# An antibody Fv against a HicB family protein

The starting design was an antibody Fv modelled against a HicB family protein from Desulforhabdus, possibly a single domain of it. Every structure and binding outcome here came from computation, not measurement.

Target: MFALYQPDGGIFGVGETIEAARADAAEWLDGGLDEANRAEISSPDRHDTGNKLYIRECTERLAAAIRKEAGTVVFDINDKGMLDLVEVID

Starting design: VH: QVQLVQSGAEVKKPGASVKVSCRASGYTITDHLSSWVRQAPGQGLEWMGWIFLFIGRTDYSQKLQGRVTMTTDTSTNTVYMELRTLQSDDTAVYYCARSEVNLSGNIRPTGLDVWGQGTTVTVSS VL: DVVMTQSPLSLPVTLGQPASISCRSSQSVLRNDEHNYLNWFQQGPGQSPRRLIYKASNRDSGVPDRFSGSGSGTDFTLKISRVEAEDVGVYYCMQNLKRPWTFGGGTKVEIK

This is the structural model for those sequences.
Amino acid sequence: MFALYQPDGGIFGVGETIEAARADAAEWLDGGLDEANRAEISSPDRHDTGNKLYIRECTERLAAAIRKEAGTVVFDINDKGMLDLVEVID
Amino acid sequence: QVQLVQSGAEVKKPGASVKVSCRASGYTITDHLSSWVRQAPGQGLEWMGWIFLFIGRTDYSQKLQGRVTMTTDTSTNTVYMELRTLQSDDTAVYYCARSEVNLSGNIRPTGLDVWGQGTTVTVSS
Amino acid sequence: DVVMTQSPLSLPVTLGQPASISCRSSQSVLRNDEHNYLNWFQQGPGQSPRRLIYKASNRDSGVPDRFSGSGSGTDFTLKISRVEAEDVGVYYCMQNLKRPWTFGGGTKVEIK
């Protein structure tokens, strides 16, 4: 699974491929997602992003929580370099 | 109390511009979407676009692209909509509206949950 | 664009009787097989719209429980179990799944 996200923020789209994650976000967000997101996939920096969006592989449990739109979803990067679910807060 | 208060009615000639203000209270405009919706006399509702400062982005309806600009002043917690090159069919009531967003986790708006009182813009020669 | 079609266009009702308004979308507004991005608004005479229902069936805070929303995918219904005088006005559905966000044409509810 892949997520389009903002470090220190939230998740804007999820999908089984990079293209599907972008398409999920692009349903409601305007353009500019493709070029900026591609450049940032290889070298994410949590503190230098400003308004930038990134794509990273995520666990299925994180994607499931996002798709269900359960409460507040807390996530972080795990030991495999993937976004993973930490907690759902209602 | 979450509240949106808009600027007063305006009368304009064709070709002019109008800038409508929408001051928010009870929340910070950077944290949610601010949308604009208009309603021509006796007609339905038409979505014009939104601004979302959290990601520094706007989205405008294709019909209005090139004529509309949405801006903000965070020091006064105010959103603005400017419509240029006015024509008579731009005569409408203009509403600002909020879309609540959960900034932690799933970033998707829930629709237009709070509305301003509306601003009548009349375009006549 | 997702086209939203409401019926009926005009709905005269008797006080205390039920009312039902239909909204159909030209494309599914269901996301992830979980949530329908379908909203209902009421606009009273001379007033701004007020949201009643979001995600097809969730009532906003302060909205009376006589209002309920149902449906999924492309077909949605707003029901008022017992119409009261303050329920007059024009009701709009709106989808916010796909840009541009689009409204139905409205249903005018009036007391006969």
């Amino acid at each position: 699974m892949f997520a389009l996200y903002q470090p220190d923020g939230g998740i804007f789209g999820v999908g089984e491929t990079i293209e599907a994650a972008r398409a999920d976000a692009a349903e409601w967000l305007d353009g500019g997602l493709d070029e900026a997101n591609r450049a940032e996939i290889s070298s994410p920096d949590r503190h230098d992003t400003g308004n930038k969006l990134y794509i990273r592989e995520c666990t299925e449990r994180l994607a499931a929580a996002i798709r269900k739109e359960a409460g507040t979803v807390v996530f972080d990067i795990n030991d495999k370099g993937m976004l993973d679910l930490v907690e759902v807060i209602d | 109390q979450v509240q949106l208060v808009q600027s007063g009615a305006e009368v304009k000639k064709p070709g002019a511009s109008v800038k409508v203000s929408c001051r928010a209270s009870g929340y910070t405009i950077t944290d949610h979407l601010s949308s604009w919706v208009r309603q021509a006399p006796g007609q339905g509702l038409e979505w014009m676009g939104w601004i979302f400062l959290f990601i520094g982005r706007t989205d405008y309806s294709q019909k209005l692209q090139g004529r509309v600009t949405m801006t903000t002043d965070t020091s006064t917690n105010t959103v603005y909509m400017e419509l240029r090159t006015l024509q008579s069919d731009d005569t409408a009531v203009y509403y600002c509206a909020r879309s609540e967003v959960n900034l932690s986790g799933n970033i998707r708006p829930t629709g237009l949950d709070v509305w301003g009182q509306g601003t009548t813009v009349t375009v006549s020669s | 664009d997702v086209v939203m079609t409401q019926s009926p266009l005009s709905l005269p009702v008797t006080l205390g009787q039920p009312a039902s308004i239909s909204c159909r979308s030209s494309q599914s507004v269901l996301r992830n097989d979980e949530h329908n991005y379908l909203n209902w608004f009421q606009q009273g005479p001379g007033q701004s719209p007020r949201r009643l229902i979001y995600k097809a069936s969730n009532r906003d805070s302060g909205v009376p429980d006589r209002f309920s929303g149902s449906g999924s995918g492309t077909d949605f219904t707003l029901k008022i179990s017992r119409v009261e005088a303050e329920d007059v006005g024009v009701y709009y559905c709106m989808q916010n799944l796909k840009r541009p966000w689009t409204f139905g044409g409205g249903t005018k509810v009036e007391i006969k």

Binder residues are marked HC (heavy chain) or LC (light chain) and numbered sequentially along each chain. Unmarked residues belong to the target.

The HC surrounded Trp28 with nonpolar side chains, and its third binding loop, CDR-H3, paired backbone to backbone with the strand at Ile11. The LC met an acidic surface formed by Asp24, Glu27, Asp30 and Glu69. Each candidate was built from the best design so far, the incumbent, and compared with it.

## HC Leu33 to Phe, LC Glu34 to Gln

HC Leu33 rested against Trp28, and LC Glu34 against Lys68. Predicted binding was far weaker after these changes, and no reliable pose emerged. Crowding at Trp28 or lost attraction to Lys68 could have been responsible.

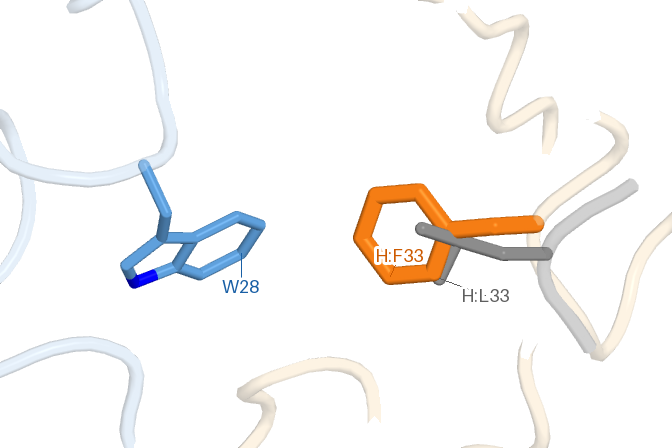
HC Leu33 to Phe near Trp28, with the old side chain gray, the new one orange and the target blue. Dashes in these pictures mark polar contacts in a single prediction; some don't hold up in repeat predictions, and the text doesn't count them.

## LC Tyr37 to Pro, LC Arg99 to Tyr

LC Tyr37 hydrogen-bonded to Glu69, while LC Arg99 formed a salt bridge with Asp30 and a backbone bond with Glu27. The pair was computed to be unfavorable. Proline made no lasting contact, and the new tyrosine kept the backbone bond without the salt bridge. Either acid's loss of a partner may have mattered.

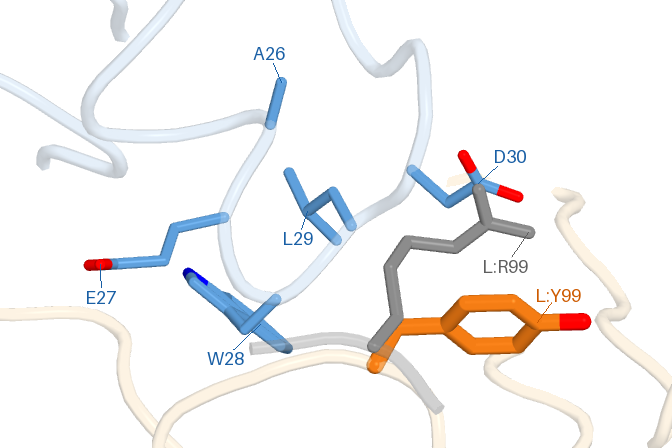
LC Arg99 to Tyr beside Glu27, Trp28 and Asp30.

## LC Arg31 to Tyr, LC Arg99 to His

LC Arg31 formed salt bridges with Asp24 and Glu69, as LC Arg99 did with Asp30. Predicted affinity was much lower, and the binder could not be placed confidently. Removing positive charge opposite an acidic surface was a likely cause.

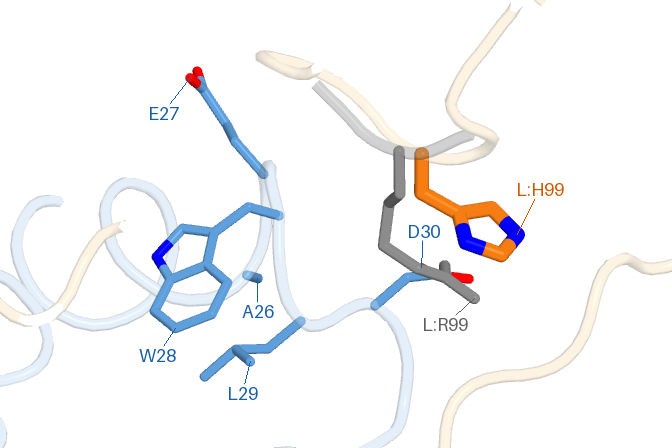
LC Arg99 to His beside Glu27, Trp28 and Asp30.

## LC Arg31 to Tyr, LC Asn32 to Tyr

LC Arg31 linked Asp24 and Glu69, and LC Asn32 lay against Arg67. This candidate was computed to be strongly unfavorable, with no dependable pose. Both candidates lacking LC Arg31 fared badly, which suggested that its salt bridges mattered, although it was never changed alone.

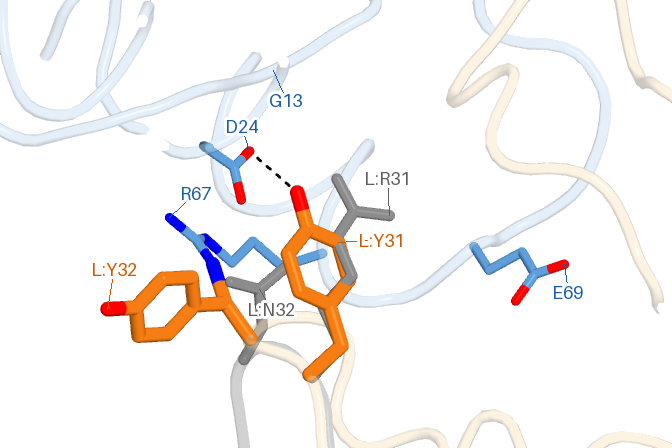
LC Arg31 to Tyr and LC Asn32 to Tyr, with Asp24, Arg67 and Glu69.

## HC Asn106 to Ser, HC Ile107 to Val

HC Asn106 touched Ile66. HC Ile107 lay against Gly10, Ile11, Phe12 and Trp28 and bonded to the Ile11 backbone. Predicted binding was stronger, and this candidate became the incumbent.

Serine touched both Ile66 and Glu69, while valine left Trp28 but kept the strand contacts. HC Leu103 gained a backbone bond with Gly10, and HC Ile55 reached Leu29. Together, the smaller side chains may have let the loop settle closer to the strand.

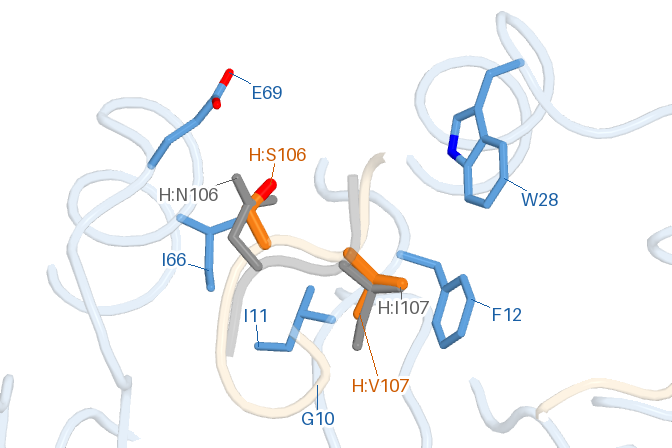
HC Asn106 to Ser and HC Ile107 to Val, with Gly10, Ile11, Phe12, Trp28, Ile66 and Glu69.

## HC Gly56 to Ile, HC Leu103 to Asp

HC Gly56 only grazed Asn51, and HC Leu103 made the backbone bond with Gly10. The changes gave far lower predicted affinity and an uncertain pose. No contacts were available to explain this, though replacing glycine can strain a turn, and the acidic surface might repel aspartate.

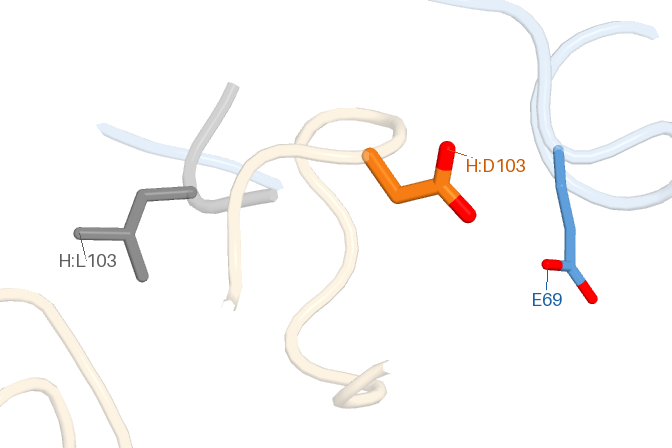
HC Leu103 to Asp, superimposed on the incumbent's pose, with Glu69.

## HC Ser104 to Ile, HC Val107 to Met

HC Ser104 shared a backbone bond with Val73, and HC Val107 sat on Gly10, Ile11 and Phe12. Predicted binding weakened. Isoleucine touched Thr72 and Val74 but lacked the backbone bond, methionine kept valine's contacts, and LC Tyr37 no longer packed against Glu69. The added bulk may have shifted the loop.

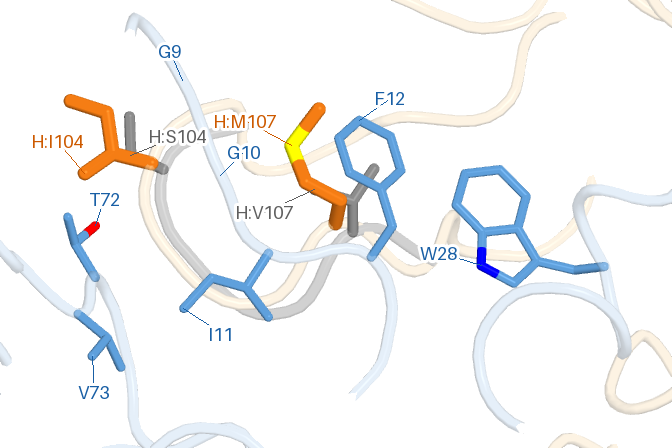
HC Ser104 to Ile and HC Val107 to Met, with Gly10, Ile11, Phe12, Thr72 and Val73.

## HC Arg57 to Tyr, LC His35 to Lys

HC Arg57 paired with Asp30 and bonded to the Gly32 backbone. LC His35 bonded to the Lys68 backbone and touched Glu69. The result was computed to be unfavorable. Tyrosine kept the Gly32 bond and added packing but lost the salt bridge. Lysine found no stable partner, and neighboring LC packing on Arg67, Lys68 and Glu69 disappeared, plausibly outweighing the gains.

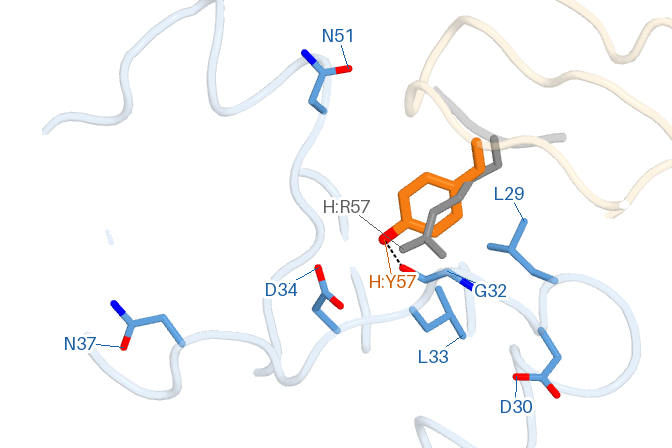
HC Arg57 to Tyr near Leu29, Asp30, Gly32 and Leu33.

## HC Gly105 to Asn, LC Glu34 to Gln

HC Gly105 bonded to the Ile11 backbone, and LC Glu34 touched Lys68. Predicted affinity fell sharply. Asparagine kept that bond and reached Glu69 and Gly71, but HC Asn102 lost its own bond to Gly71. Glutamine left Lys68, and LC Asp33 came near the like-charged Glu69. Crowding and repulsion may both have contributed.

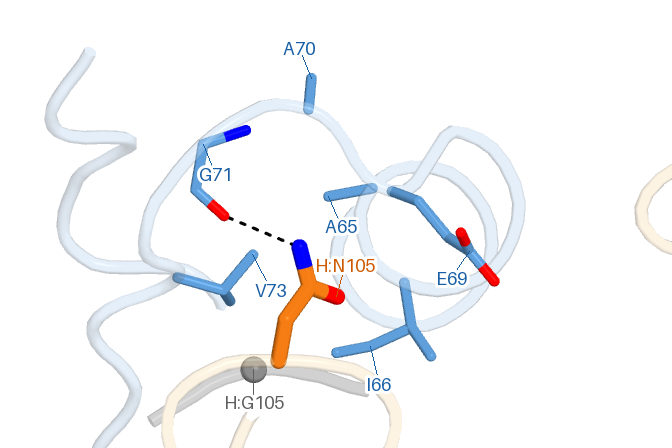
HC Gly105 to Asn near Ile66, Glu69 and Gly71.

## HC Ile55 to Leu, HC Arg57 to Lys

HC Ile55 lay against Phe12 and Leu29, while HC Arg57 engaged Asp30 and Gly32. This pair was computed to be favorable, and both changes were carried forward. Leucine additionally reached Leu53, and lysine exchanged the polar contacts for packing against Leu29. Fuller coverage of this hydrophobic patch was the likely benefit.

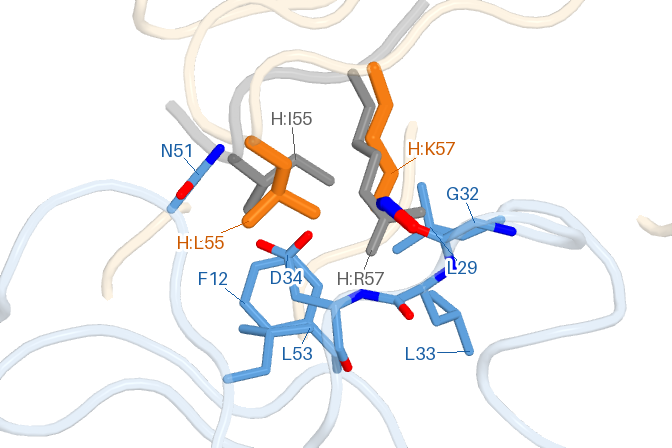
HC Ile55 to Leu and HC Arg57 to Lys, with Phe12, Leu29, Gly32 and Leu53.

## HC Leu103 to Thr, LC Tyr37 to Trp

HC Leu103 bonded to the Gly10 backbone, and LC Tyr37 to Glu69. Predicted binding was weaker than the new incumbent's. Threonine preserved its backbone bond, whereas tryptophan touched Glu69 without hydrogen-bonding. As with proline earlier, the missing tyrosine hydroxyl was a plausible cause.

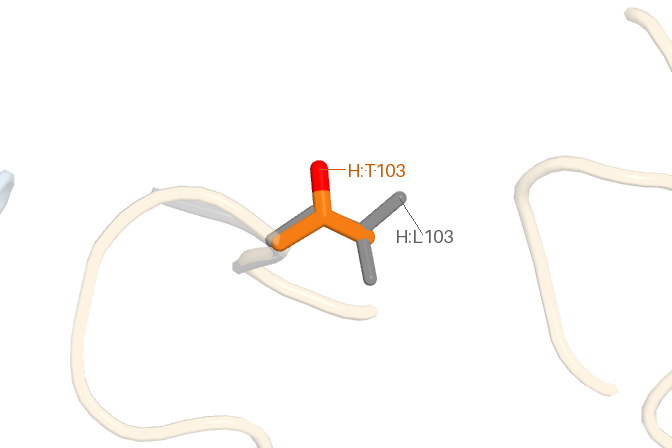
HC Leu103 to Thr, with no target residue near enough to draw.

## HC His32 to Tyr, HC Lys57 to Arg

HC His32 had no persistent target contact, and HC Lys57 rested on Leu29. Predicted affinity was essentially unchanged, so the incumbent stayed. Tyrosine also found no partner, while arginine bonded to the Gly32 backbone, perhaps an even trade for the Leu29 contact.

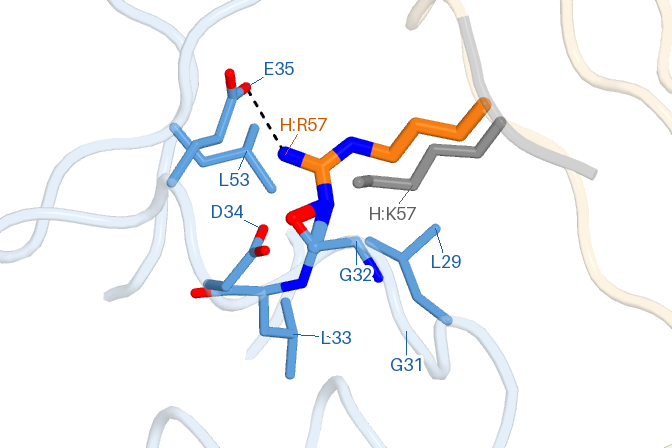
HC Lys57 to Arg near Leu29, Gly32 and Leu33.

## HC Gly56 to Trp, HC Ser106 to Lys

HC Gly56 made no regular contact. HC Ser106 bonded to the Ile66 backbone and touched Ile66 and Glu69. Much weaker predicted binding followed. Tryptophan reached Asn51 and the new lysine formed a salt bridge with Asp24, but HC Trp50 and HC Lys57 left Leu29, and LC Asn32 left Arg67. Large residues at these small sites probably disturbed the wider fit.

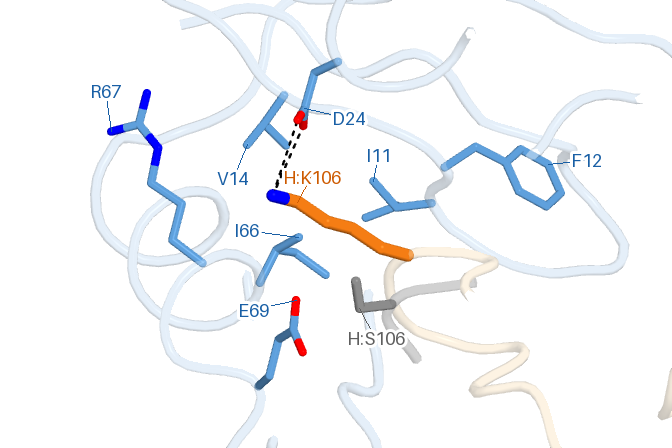
HC Ser106 to Lys near Ile11, Asp24, Ile66 and Glu69.

## HC Lys57 to Arg, HC Asp59 to His

HC Lys57 touched Leu29, and HC Asp59 just brushed Trp28. The candidate was computed to be about neutral and was not kept. Arginine bonded to the Gly32 backbone, and histidine only skimmed Asp30, apparently too peripheral to matter much.

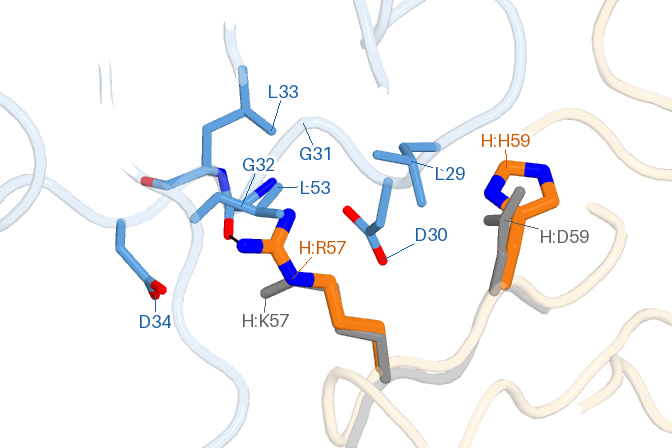
HC Lys57 to Arg and HC Asp59 to His, with Leu29, Asp30 and Gly32.

## HC Lys57 to Arg, HC Glu100 to Trp

HC Lys57 lay on Leu29, while HC Glu100 had no consistent target partner. Predicted binding stayed about level, leaving the incumbent in place. Arginine touched Leu33, and tryptophan did not engage. The repeated tolerance of arginine suggested that HC Leu55 had supplied the earlier gain, though no candidate isolated it.

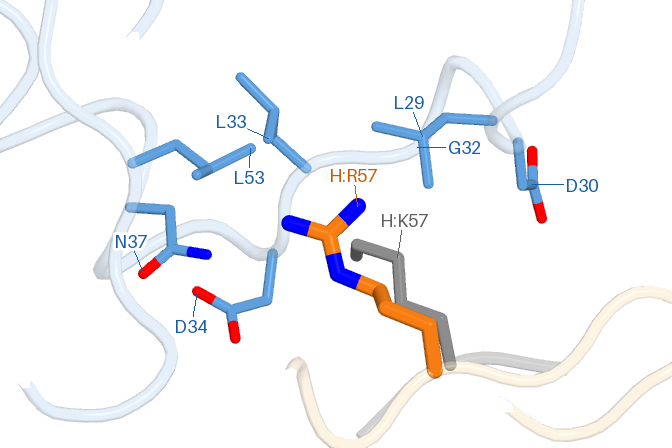
HC Lys57 to Arg near Leu29, Asp30 and Leu33.

## HC Ser104 to Asn, LC Glu34 to Lys

HC Ser104 bonded to the Val73 backbone, and LC Glu34 lay against Lys68. Predicted affinity was far lower. Asparagine kept the bond and touched Thr72, but lysine lost contact, HC Ser106 lost its packing, and LC Asp33 approached Glu69. Every candidate replacing LC Glu34 did badly, always alongside another change, so a negative charge near Lys68 may have been important.

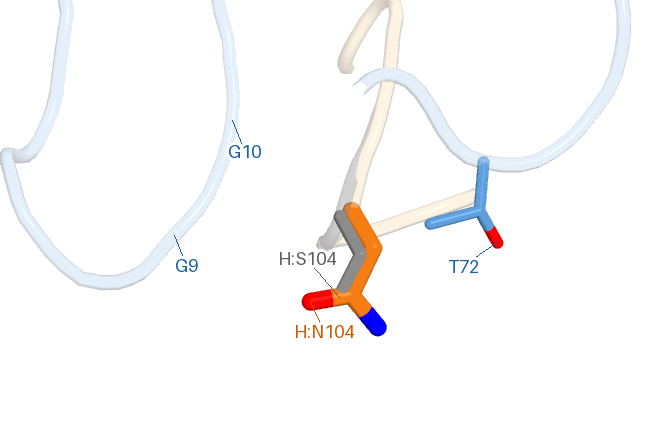
HC Ser104 to Asn near Gly9, Gly10 and Thr72.

## The final design and what the target favored

The best design combined HC Asn106 to Ser, HC Ile107 to Val, HC Ile55 to Leu and HC Arg57 to Lys. Its predicted binding was far stronger than the starting design's, and its interface was modelled with moderate confidence.

Final design: VH: QVQLVQSGAEVKKPGASVKVSCRASGYTITDHLSSWVRQAPGQGLEWMGWIFLFLGKTDYSQKLQGRVTMTTDTSTNTVYMELRTLQSDDTAVYYCARSEVNLSGSVRPTGLDVWGQGTTVTVSS VL: DVVMTQSPLSLPVTLGQPASISCRSSQSVLRNDEHNYLNWFQQGPGQSPRRLIYKASNRDSGVPDRFSGSGSGTDFTLKISRVEAEDVGVYYCMQNLKRPWTFGGGTKVEIK

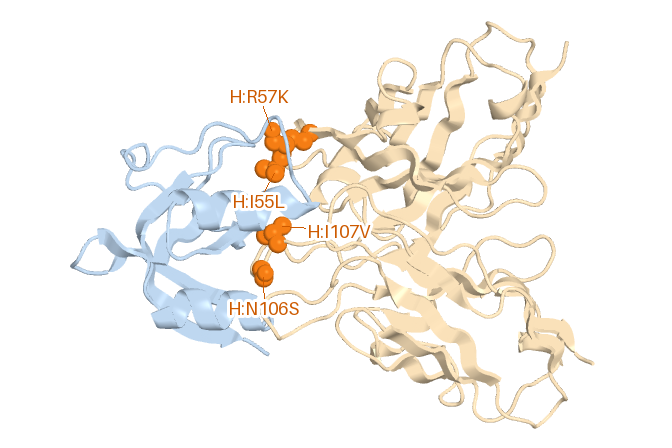
The final complex, with the target pale blue, the binder pale orange and the changed side chains as orange spheres.

The predictions favored nonpolar cover for Trp28 from HC Leu33, HC Trp50, HC Phe52 and HC Pro109, with HC Leu55 spanning Phe12, Leu29 and Leu53. Either lysine or arginine served at HC position 57. CDR-H3 did best with compact residues at HC positions 104 to 107, its backbone bonding to Gly10, Ile11 and Val73.

The charged surface favored complementary partners: HC Arg108 for Glu27, LC Arg31 for Asp24 and Glu69, and LC Lys55 and the LC Tyr37 hydroxyl for Glu69, with LC Glu34 and LC His35 beside Lys68.

Although the paired changes left individual effects uncertain, the predictions argued against enlarging HC Gly56 or the compact CDR-H3 residues, and against removing the charged and hydrogen-bonding LC side chains, including LC Arg99. They favored conservative changes that preserved the surrounding fit.